Student: The target is a Myb/SANT-like domain-containing protein from Fraxinus pennsylvanica, with this sequence: MAQNRRNLTGQFHVPKPTTPSDGNSIDFGRSKMEPNAKTRNVRWSDEMDGFLITSLVEQVLAGHKRSDNGFTTFQVSKAVDRVLNGCRVMVSDKNVRARLKTLKKDYAEVRQLLHMSGFGLDPETGHIIADVVAWEDFITGKPDFGKWRTKLCPRYDEMETIFGNDAATGD

The starting design is an 81-residue minibinder: DLAVPAGLSQEEKKALRNEALRIFNAENPDAPEYNPEKEDTMDPAEYEAIAEANDRFLRRAYEVFLELAAEYQLEILPLLQ

The predicted pose of the binder on its target:
Amino acid sequence: MAQNRRNLTGQFHVPKPTTPSDGNSIDFGRSKMEPNAKTRNVRWSDEMDGFLITSLVEQVLAGHKRSDNGFTTFQVSKAVDRVLNGCRVMVSDKNVRARLKTLKKDYAEVRQLLHMSGFGLDPETGHIIADVVAWEDFITGKPDFGKWRTKLCPRYDEMETIFGNDAATGD
Amino acid sequence: DLAVPAGLSQEEKKALRNEALRIFNAENPDAPEYNPEKEDTMDPAEYEAIAEANDRFLRRAYEVFLELAAEYQLEILPLLQ
Repeated sequence: MAQNRRNLTGQFHVPKPTTPSDGNSIDFGRSKMEPNAKTRNVRWSDEMDGFLITSLVEQVLAGHKRSDNGFTTFQVSKAVDRVLNGCRVMVSDKNVRARLKTLKKDYAEVRQLLHMSGFGLDPETGHIIADVVAWEDFITGKPDFGKWRTKLCPRYDEMETIFGNDAATGD
Repeated sequence: DLAVPAGLSQEEKKALRNEALRIFNAENPDAPEYNPEKEDTMDPAEYEAIAEANDRFLRRAYEVFLELAAEYQLEILPLLQ
């Protein structure tokens, strides 16, 4: 239970290096607010993905440039807050960055399929549509792509907004 | 209804979230780990069990966050849309 936290002054502040007080209060600046708090891997639901992606799309369309490593700490923190408020679940900055890596890989794979003749995307469902022969021919060369016969990509256009500039040099 | 407390800088929000996660992890050492690299290949029965536990973890961590915010008398506001 969080009863001991009421012994703080009732103020929350950025952790800073401080000298420990003898038994009078909890020092968020050193022991409990470490920048490297343990992070568990989390499962992302479709709803969580939606709030994450929408937050980043809005930030990109507002003109916020990505840093050299993708998204800035500010952008990631806003996405964390968006998932927190929208889904009532808490993820870390590292959870967001890990999910974005997965979503970028998914985007790249679907983009590759959609560049093939006979492959399309149903924008309402996110189904990748092709006939059985087209699927079998493609999957023979790339068996890991077999998952896309059943896996949906309903936010492909939004993912293109987020990731497409990094990979759009040949389009 | 529920919102990130108003008036906090991004660094303060991160510190609050990290503290809530630290408390949750200390209270729940046996919470199962989800492996995102196996999301597409995980056995369906194993996936459902881990997904259910993970959903409880995420929601409980959020509850710890709100308890911590309430203890520090932080104002709770919706995120900007």

What does the site look like?

Tutor: The binder's two helices and its loops meet a hydrophobic patch formed by target Val80, Leu84, Val89 and Met90. The target also offers acidic Asp81 and Asp93, and a basic loop carrying Lys38, Arg40 and Arg43. Every structure and every effect on binding here is a computer prediction, not a measurement.

Student: What does Leu21Arg do? In the binder's first helix, Leu21 rests against target Met90.

Tutor: Computed binding goes down relative to the parent sequence, meaning the best design so far. The mutant cannot be placed reliably on the target. A long, charged side chain may be a poor neighbour for methionine.

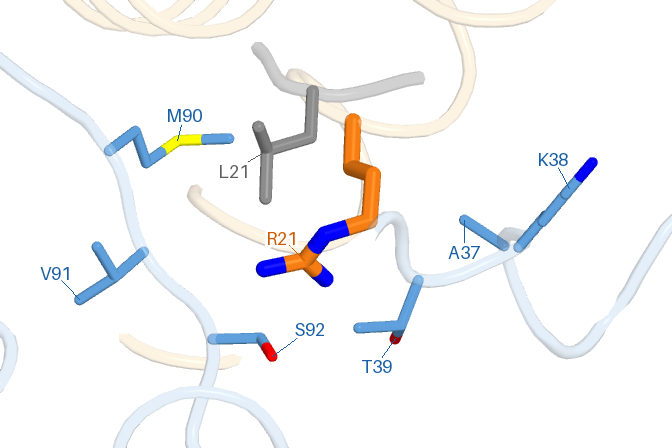
Leu21Arg with target Lys38, Met90 and Val91, showing the old side chain in gray, the new one in orange and target residues in blue. Dashes in these pictures mark polar contacts in a single prediction; the description keeps to bonds found in a majority of the models.

Student: Binder Glu19, on the same helix, only grazes target Phe28 and Lys32. What about Glu19Gln?

Tutor: This mutant is predicted to bind more weakly, and its position is uncertain. Glutamine keeps roughly the same shape but is neutral, so the negative charge may matter.

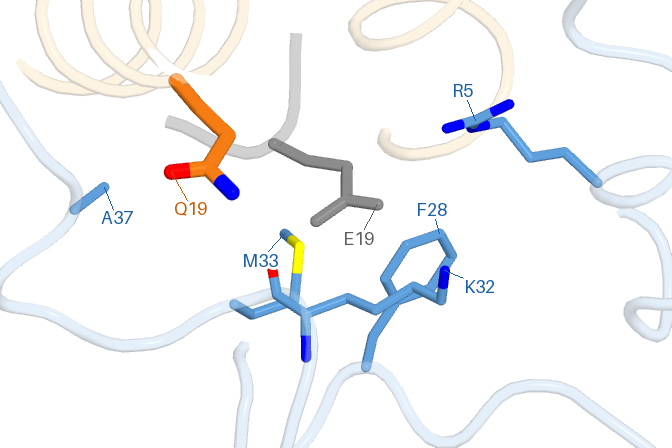
Glu19Gln laid onto the parent's pose, with target Arg5, Phe28 and Lys32.

Student: And Glu19Tyr, putting a ring beside those same target residues?

Tutor: It is predicted to destabilize the complex greatly, and no dependable arrangement emerges. Added bulk may compound the loss of charge.

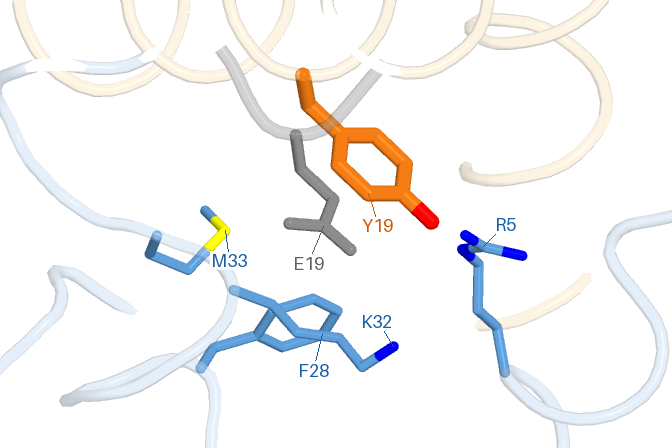
Glu19Tyr laid onto the parent's pose, with target Phe28, Lys32 and Met33.

Student: Glu19Asp keeps an acid near target Lys32. How does it fare?

Tutor: Computed binding falls sharply, again without a trustworthy pose. Charge alone seems insufficient. Aspartate has a shorter reach and suits helices less well, and either could contribute.

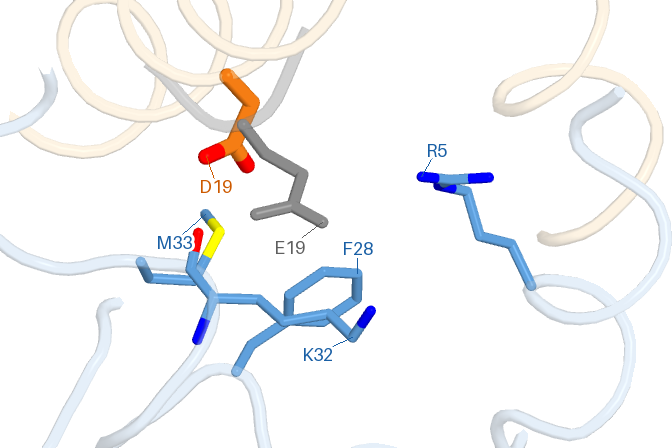
Glu19Asp laid onto the parent's pose, with target Arg5, Phe28 and Lys32.

Student: What if Glu19Lys reverses the charge at that spot?

Tutor: The mutant is predicted to bind far more weakly, with its contacts unresolved. Repulsion from target Lys32 is plausible. Together, these swaps suggest that both the length and the charge of glutamate count.

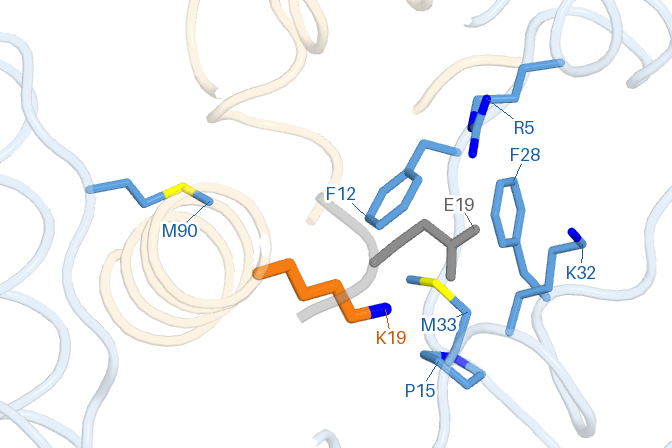
Glu19Lys laid onto the parent's pose, with target Arg5, Phe12, Phe28 and Lys32.

Student: One turn along, binder Ile23 brushes target Arg5. What happens with Ile23Tyr?

Tutor: Computed binding goes down a long way, and the binder has no clear placement. The ring may not fit, though so faint an original contact explains little.

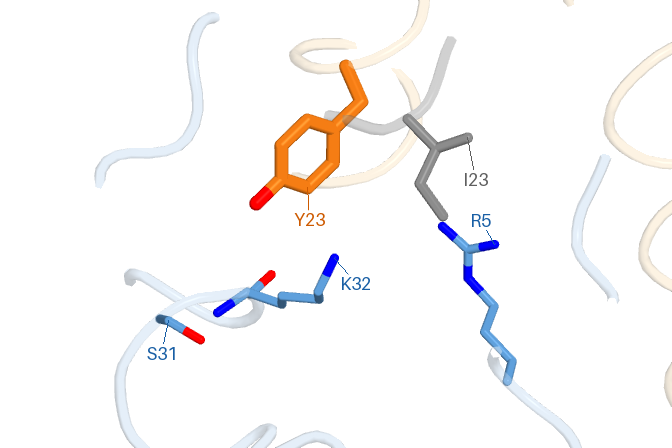
Ile23Tyr laid onto the parent's pose, with target Arg5, Ser31 and Lys32.

Student: How about Ala20Leu? That first-helix alanine just reaches target Met90.

Tutor: The swap is predicted to destabilize the complex severely. There is no reliable structure to inspect, but the position may have room only for a small side chain.

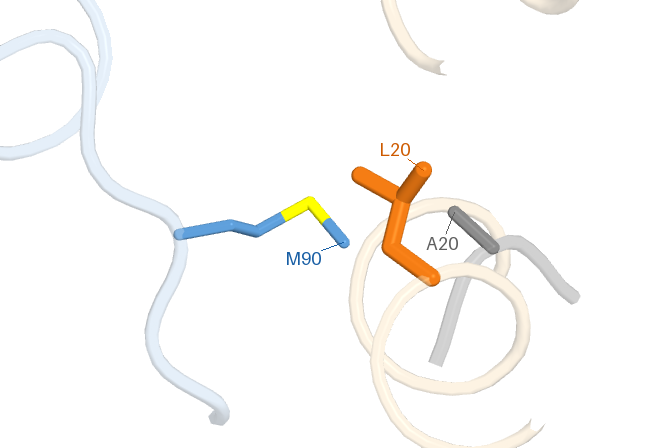
Ala20Leu laid onto the parent's pose, with target Met90.

Student: Leu74, in the binder's second helix, makes no lasting contact with the target. What does Leu74Arg do?

Tutor: Computed binding goes up greatly, and this mutant becomes the parent sequence. Arg74 has no lasting target contact either, but the pose shifts. Binder Lys13 settles against target Asp81, binder Asn18 hydrogen-bonds to the backbone of target Ala37, and binder Glu33 forms a salt bridge with target Lys38. Meanwhile, binder Val4 leaves target Leu84, and binder Asn54 lets go of target Arg43.

The effect appears indirect. Replacing a hydrophobic side chain with a charged one may favor a different seating of the helices, but the contacts do not establish how.

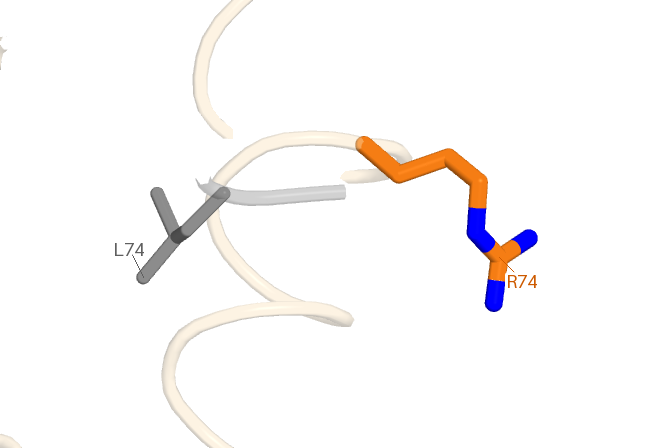
Leu74Arg with the old binder laid onto the new pose and no target residue close enough to draw.

Student: Binder Phe65, also in the second helix, lies against target Leu84 and Met90. What about Phe65Tyr?

Tutor: It is predicted to bind more tightly, so Tyr65 joins Arg74 in the parent sequence. The ring keeps both hydrophobic partners. Nearby, binder Tyr62 gains packing and a hydrogen bond with target Asn85. Binder Gln10 loses a hydrogen bond to target Asp81, and binder Leu58 loses contact with target Val89. The added hydroxyl may adjust the local fit while preserving the ring's packing.

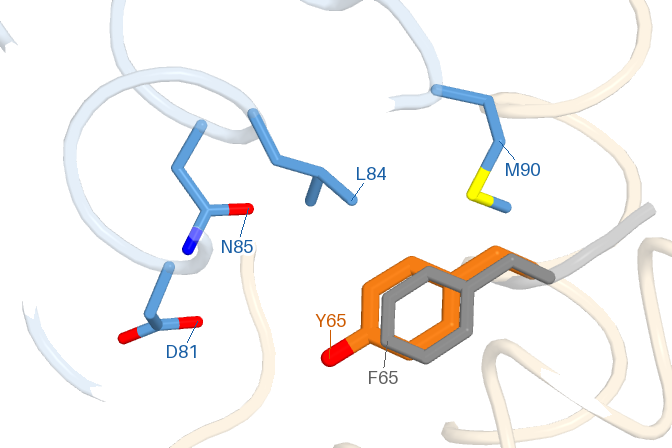
Phe65Tyr with target Asp81, Leu84, Asn85 and Met90.

Student: Further along that helix, Leu68 has no consistent target partner. How does Leu68Tyr compare?

Tutor: Computed binding is about the same, so the parent sequence stays. The pose shifts, Tyr68 skims target Pro15, Lys16 and Pro17, and binder Phe57 meets target Arg40. The tyrosine probably buries too little surface to matter.

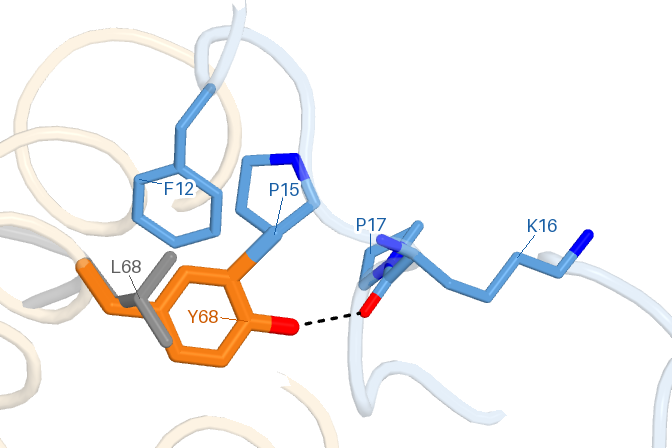
Leu68Tyr with the old binder laid onto the new pose, showing target Pro15, Lys16 and Pro17.

Student: In the parent sequence, first-helix Arg22 lightly touches target Ala37. What does Arg22Lys do?

Tutor: It is predicted to destabilize the complex. Lys22 leans on target Ala37 and hydrogen-bonds to the backbone of target Pro35. Elsewhere, new hydrogen bonds reach target Ser77 and Arg40. However, binder Glu33 loses its salt bridge to target Lys38, while binder Arg17 and Val4 lose their packing against target Leu84 and Asn85, respectively. Those losses may outweigh the gains.

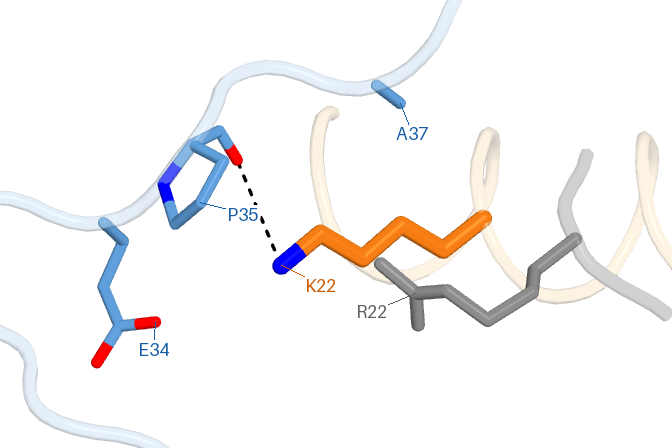
Arg22Lys with target Glu34, Pro35 and Ala37.

Student: Binder Asn54, in the second helix, hydrogen-bonds to the backbone of target Asn41. And Asn54Asp?

Tutor: That mutant is predicted to bind much more weakly. Asp54 forms a salt bridge with target Arg40, and binder Arg59 bonds to the backbone of target Cys87. But the Asn41 bond disappears, as does the bridge from binder Asp55 to target Arg43. Unlike asparagine, an aspartate side chain cannot donate a hydrogen bond, and its charge may rearrange the pairings along this basic loop.

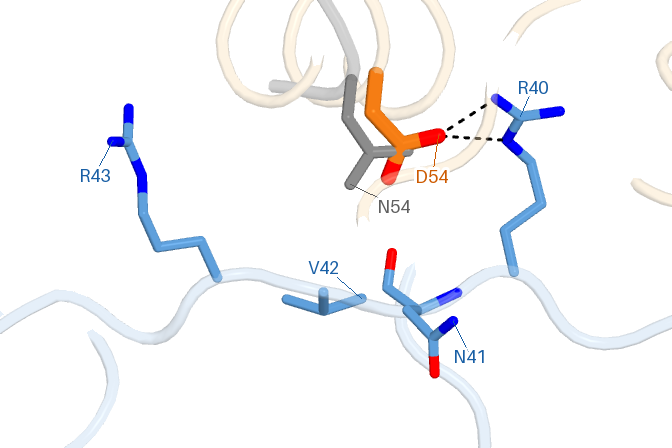
Asn54Asp with target Arg40, Asn41, Val42 and Arg43.

Student: Back at binder Leu21, which still rests on target Met90, what does Leu21Ser do?

Tutor: Computed binding hardly changes, and the swap is not kept. Serine only brushes Met90, so leucine's packing seems dispensable here. Arginine's trouble may have been its size or charge, although that swap belongs to a different parent sequence.

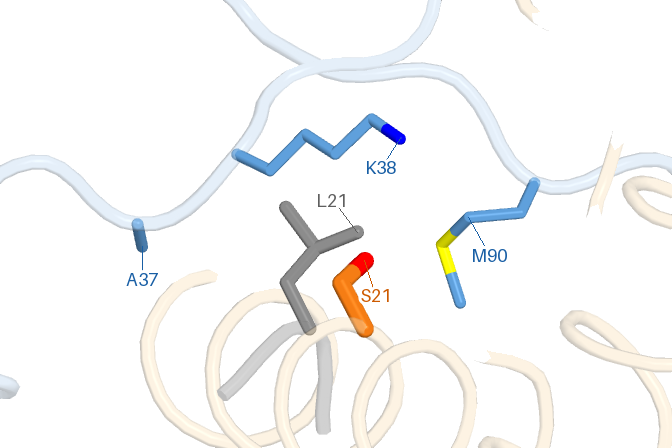
Leu21Ser with target Ala37, Lys38 and Met90.

Student: Glu27, at the end of the binder's first helix, has no regular contact with the target. What about Glu27Tyr?

Tutor: It is predicted to bind about as tightly as the parent sequence, which stays. In a shifted pose, Tyr27 lies against target His13 and Pro15. Binder Ile23 also meets Pro15, and binder Phe24 meets target Phe12 and Val14. The contacts do not explain why this extra packing brings no gain.

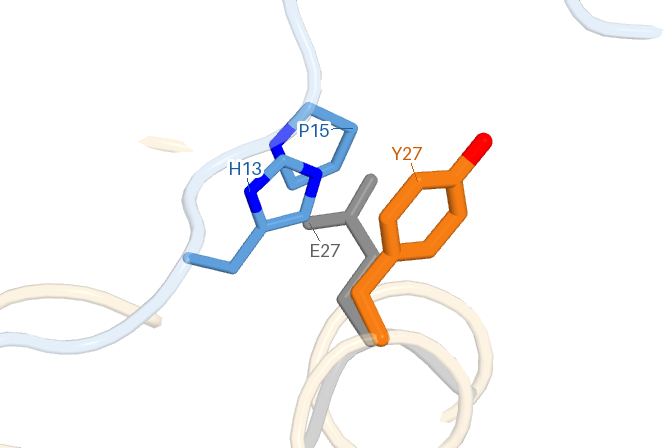
Glu27Tyr with the old binder laid onto the new pose, showing target His13 and Pro15.

Student: And Glu27Gln, at that same unengaged position?

Tutor: Computed binding is essentially level, so Glu27 remains. Glutamine finds no steady partner either. This position seems to tolerate acidic, neutral and aromatic side chains alike.

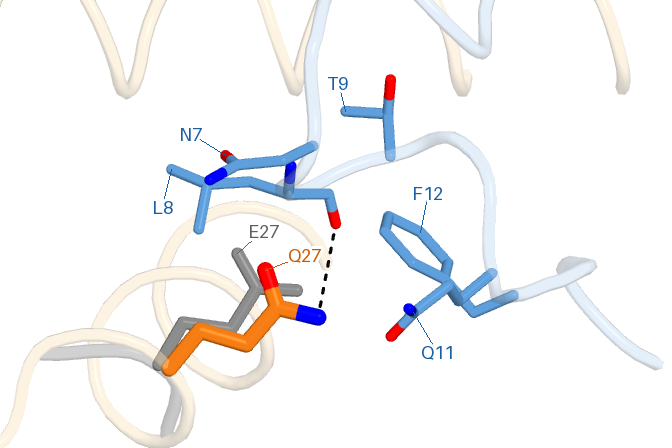
Glu27Gln with the old binder laid onto the new pose, showing target Leu8, Gln11 and Phe12.

Student: Which design ranks highest overall?

Tutor: The one carrying Leu74Arg and Phe65Tyr. It has a confidently modelled interface and is predicted to bind far more tightly than the start: DLAVPAGLSQEEKKALRNEALRIFNAENPDAPEYNPEKEDTMDPAEYEAIAEANDRFLRRAYEVYLELAAEYQREILPLLQ

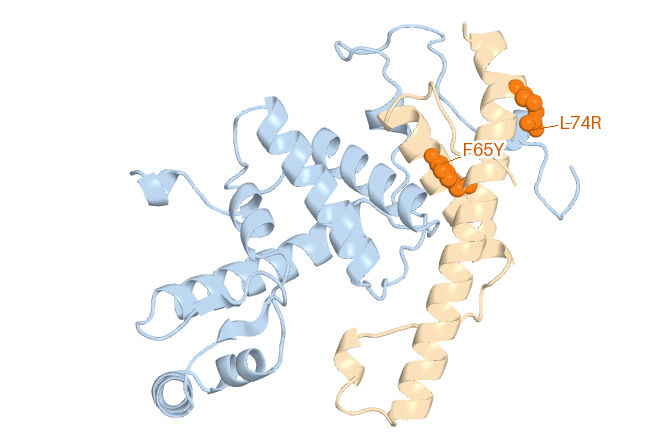
The whole final complex, with the target pale blue, the binder pale orange, and the Leu74Arg and Phe65Tyr side chains as orange spheres.

Student: So what does this target want from a binder?

Tutor: The predictions favor hydrophobic and aromatic cover for target Leu84, Val89 and Met90, supplied by binder Ala61, Tyr62 and Tyr65, with Leu58 bonding backbone to backbone with Met90. Complementary charges surround that patch. Binder Lys13 pairs with target Asp81, and binder Lys14 and Arg17 with target Asp93. Binder Glu33 pairs with target Lys38, and binder Glu48 and Asp55 with target Arg43. Binder Tyr34 lies along target Asn41 to Arg43. Most of these roles rest on modelled contacts alone.

On the binder, the swaps favor arginine over leucine at 74 and tyrosine over phenylalanine at 65. They also favor keeping the neutral amide of Asn54, small Ala20, Arg22, Ile23 and Glu19, which ends up against target Phe12. Positions 27 and 68 tolerate the replacements tried. The predictions argue against arginine at 21, extra bulk at 20 or 23, and an acid at 54, even though it makes a salt bridge of its own.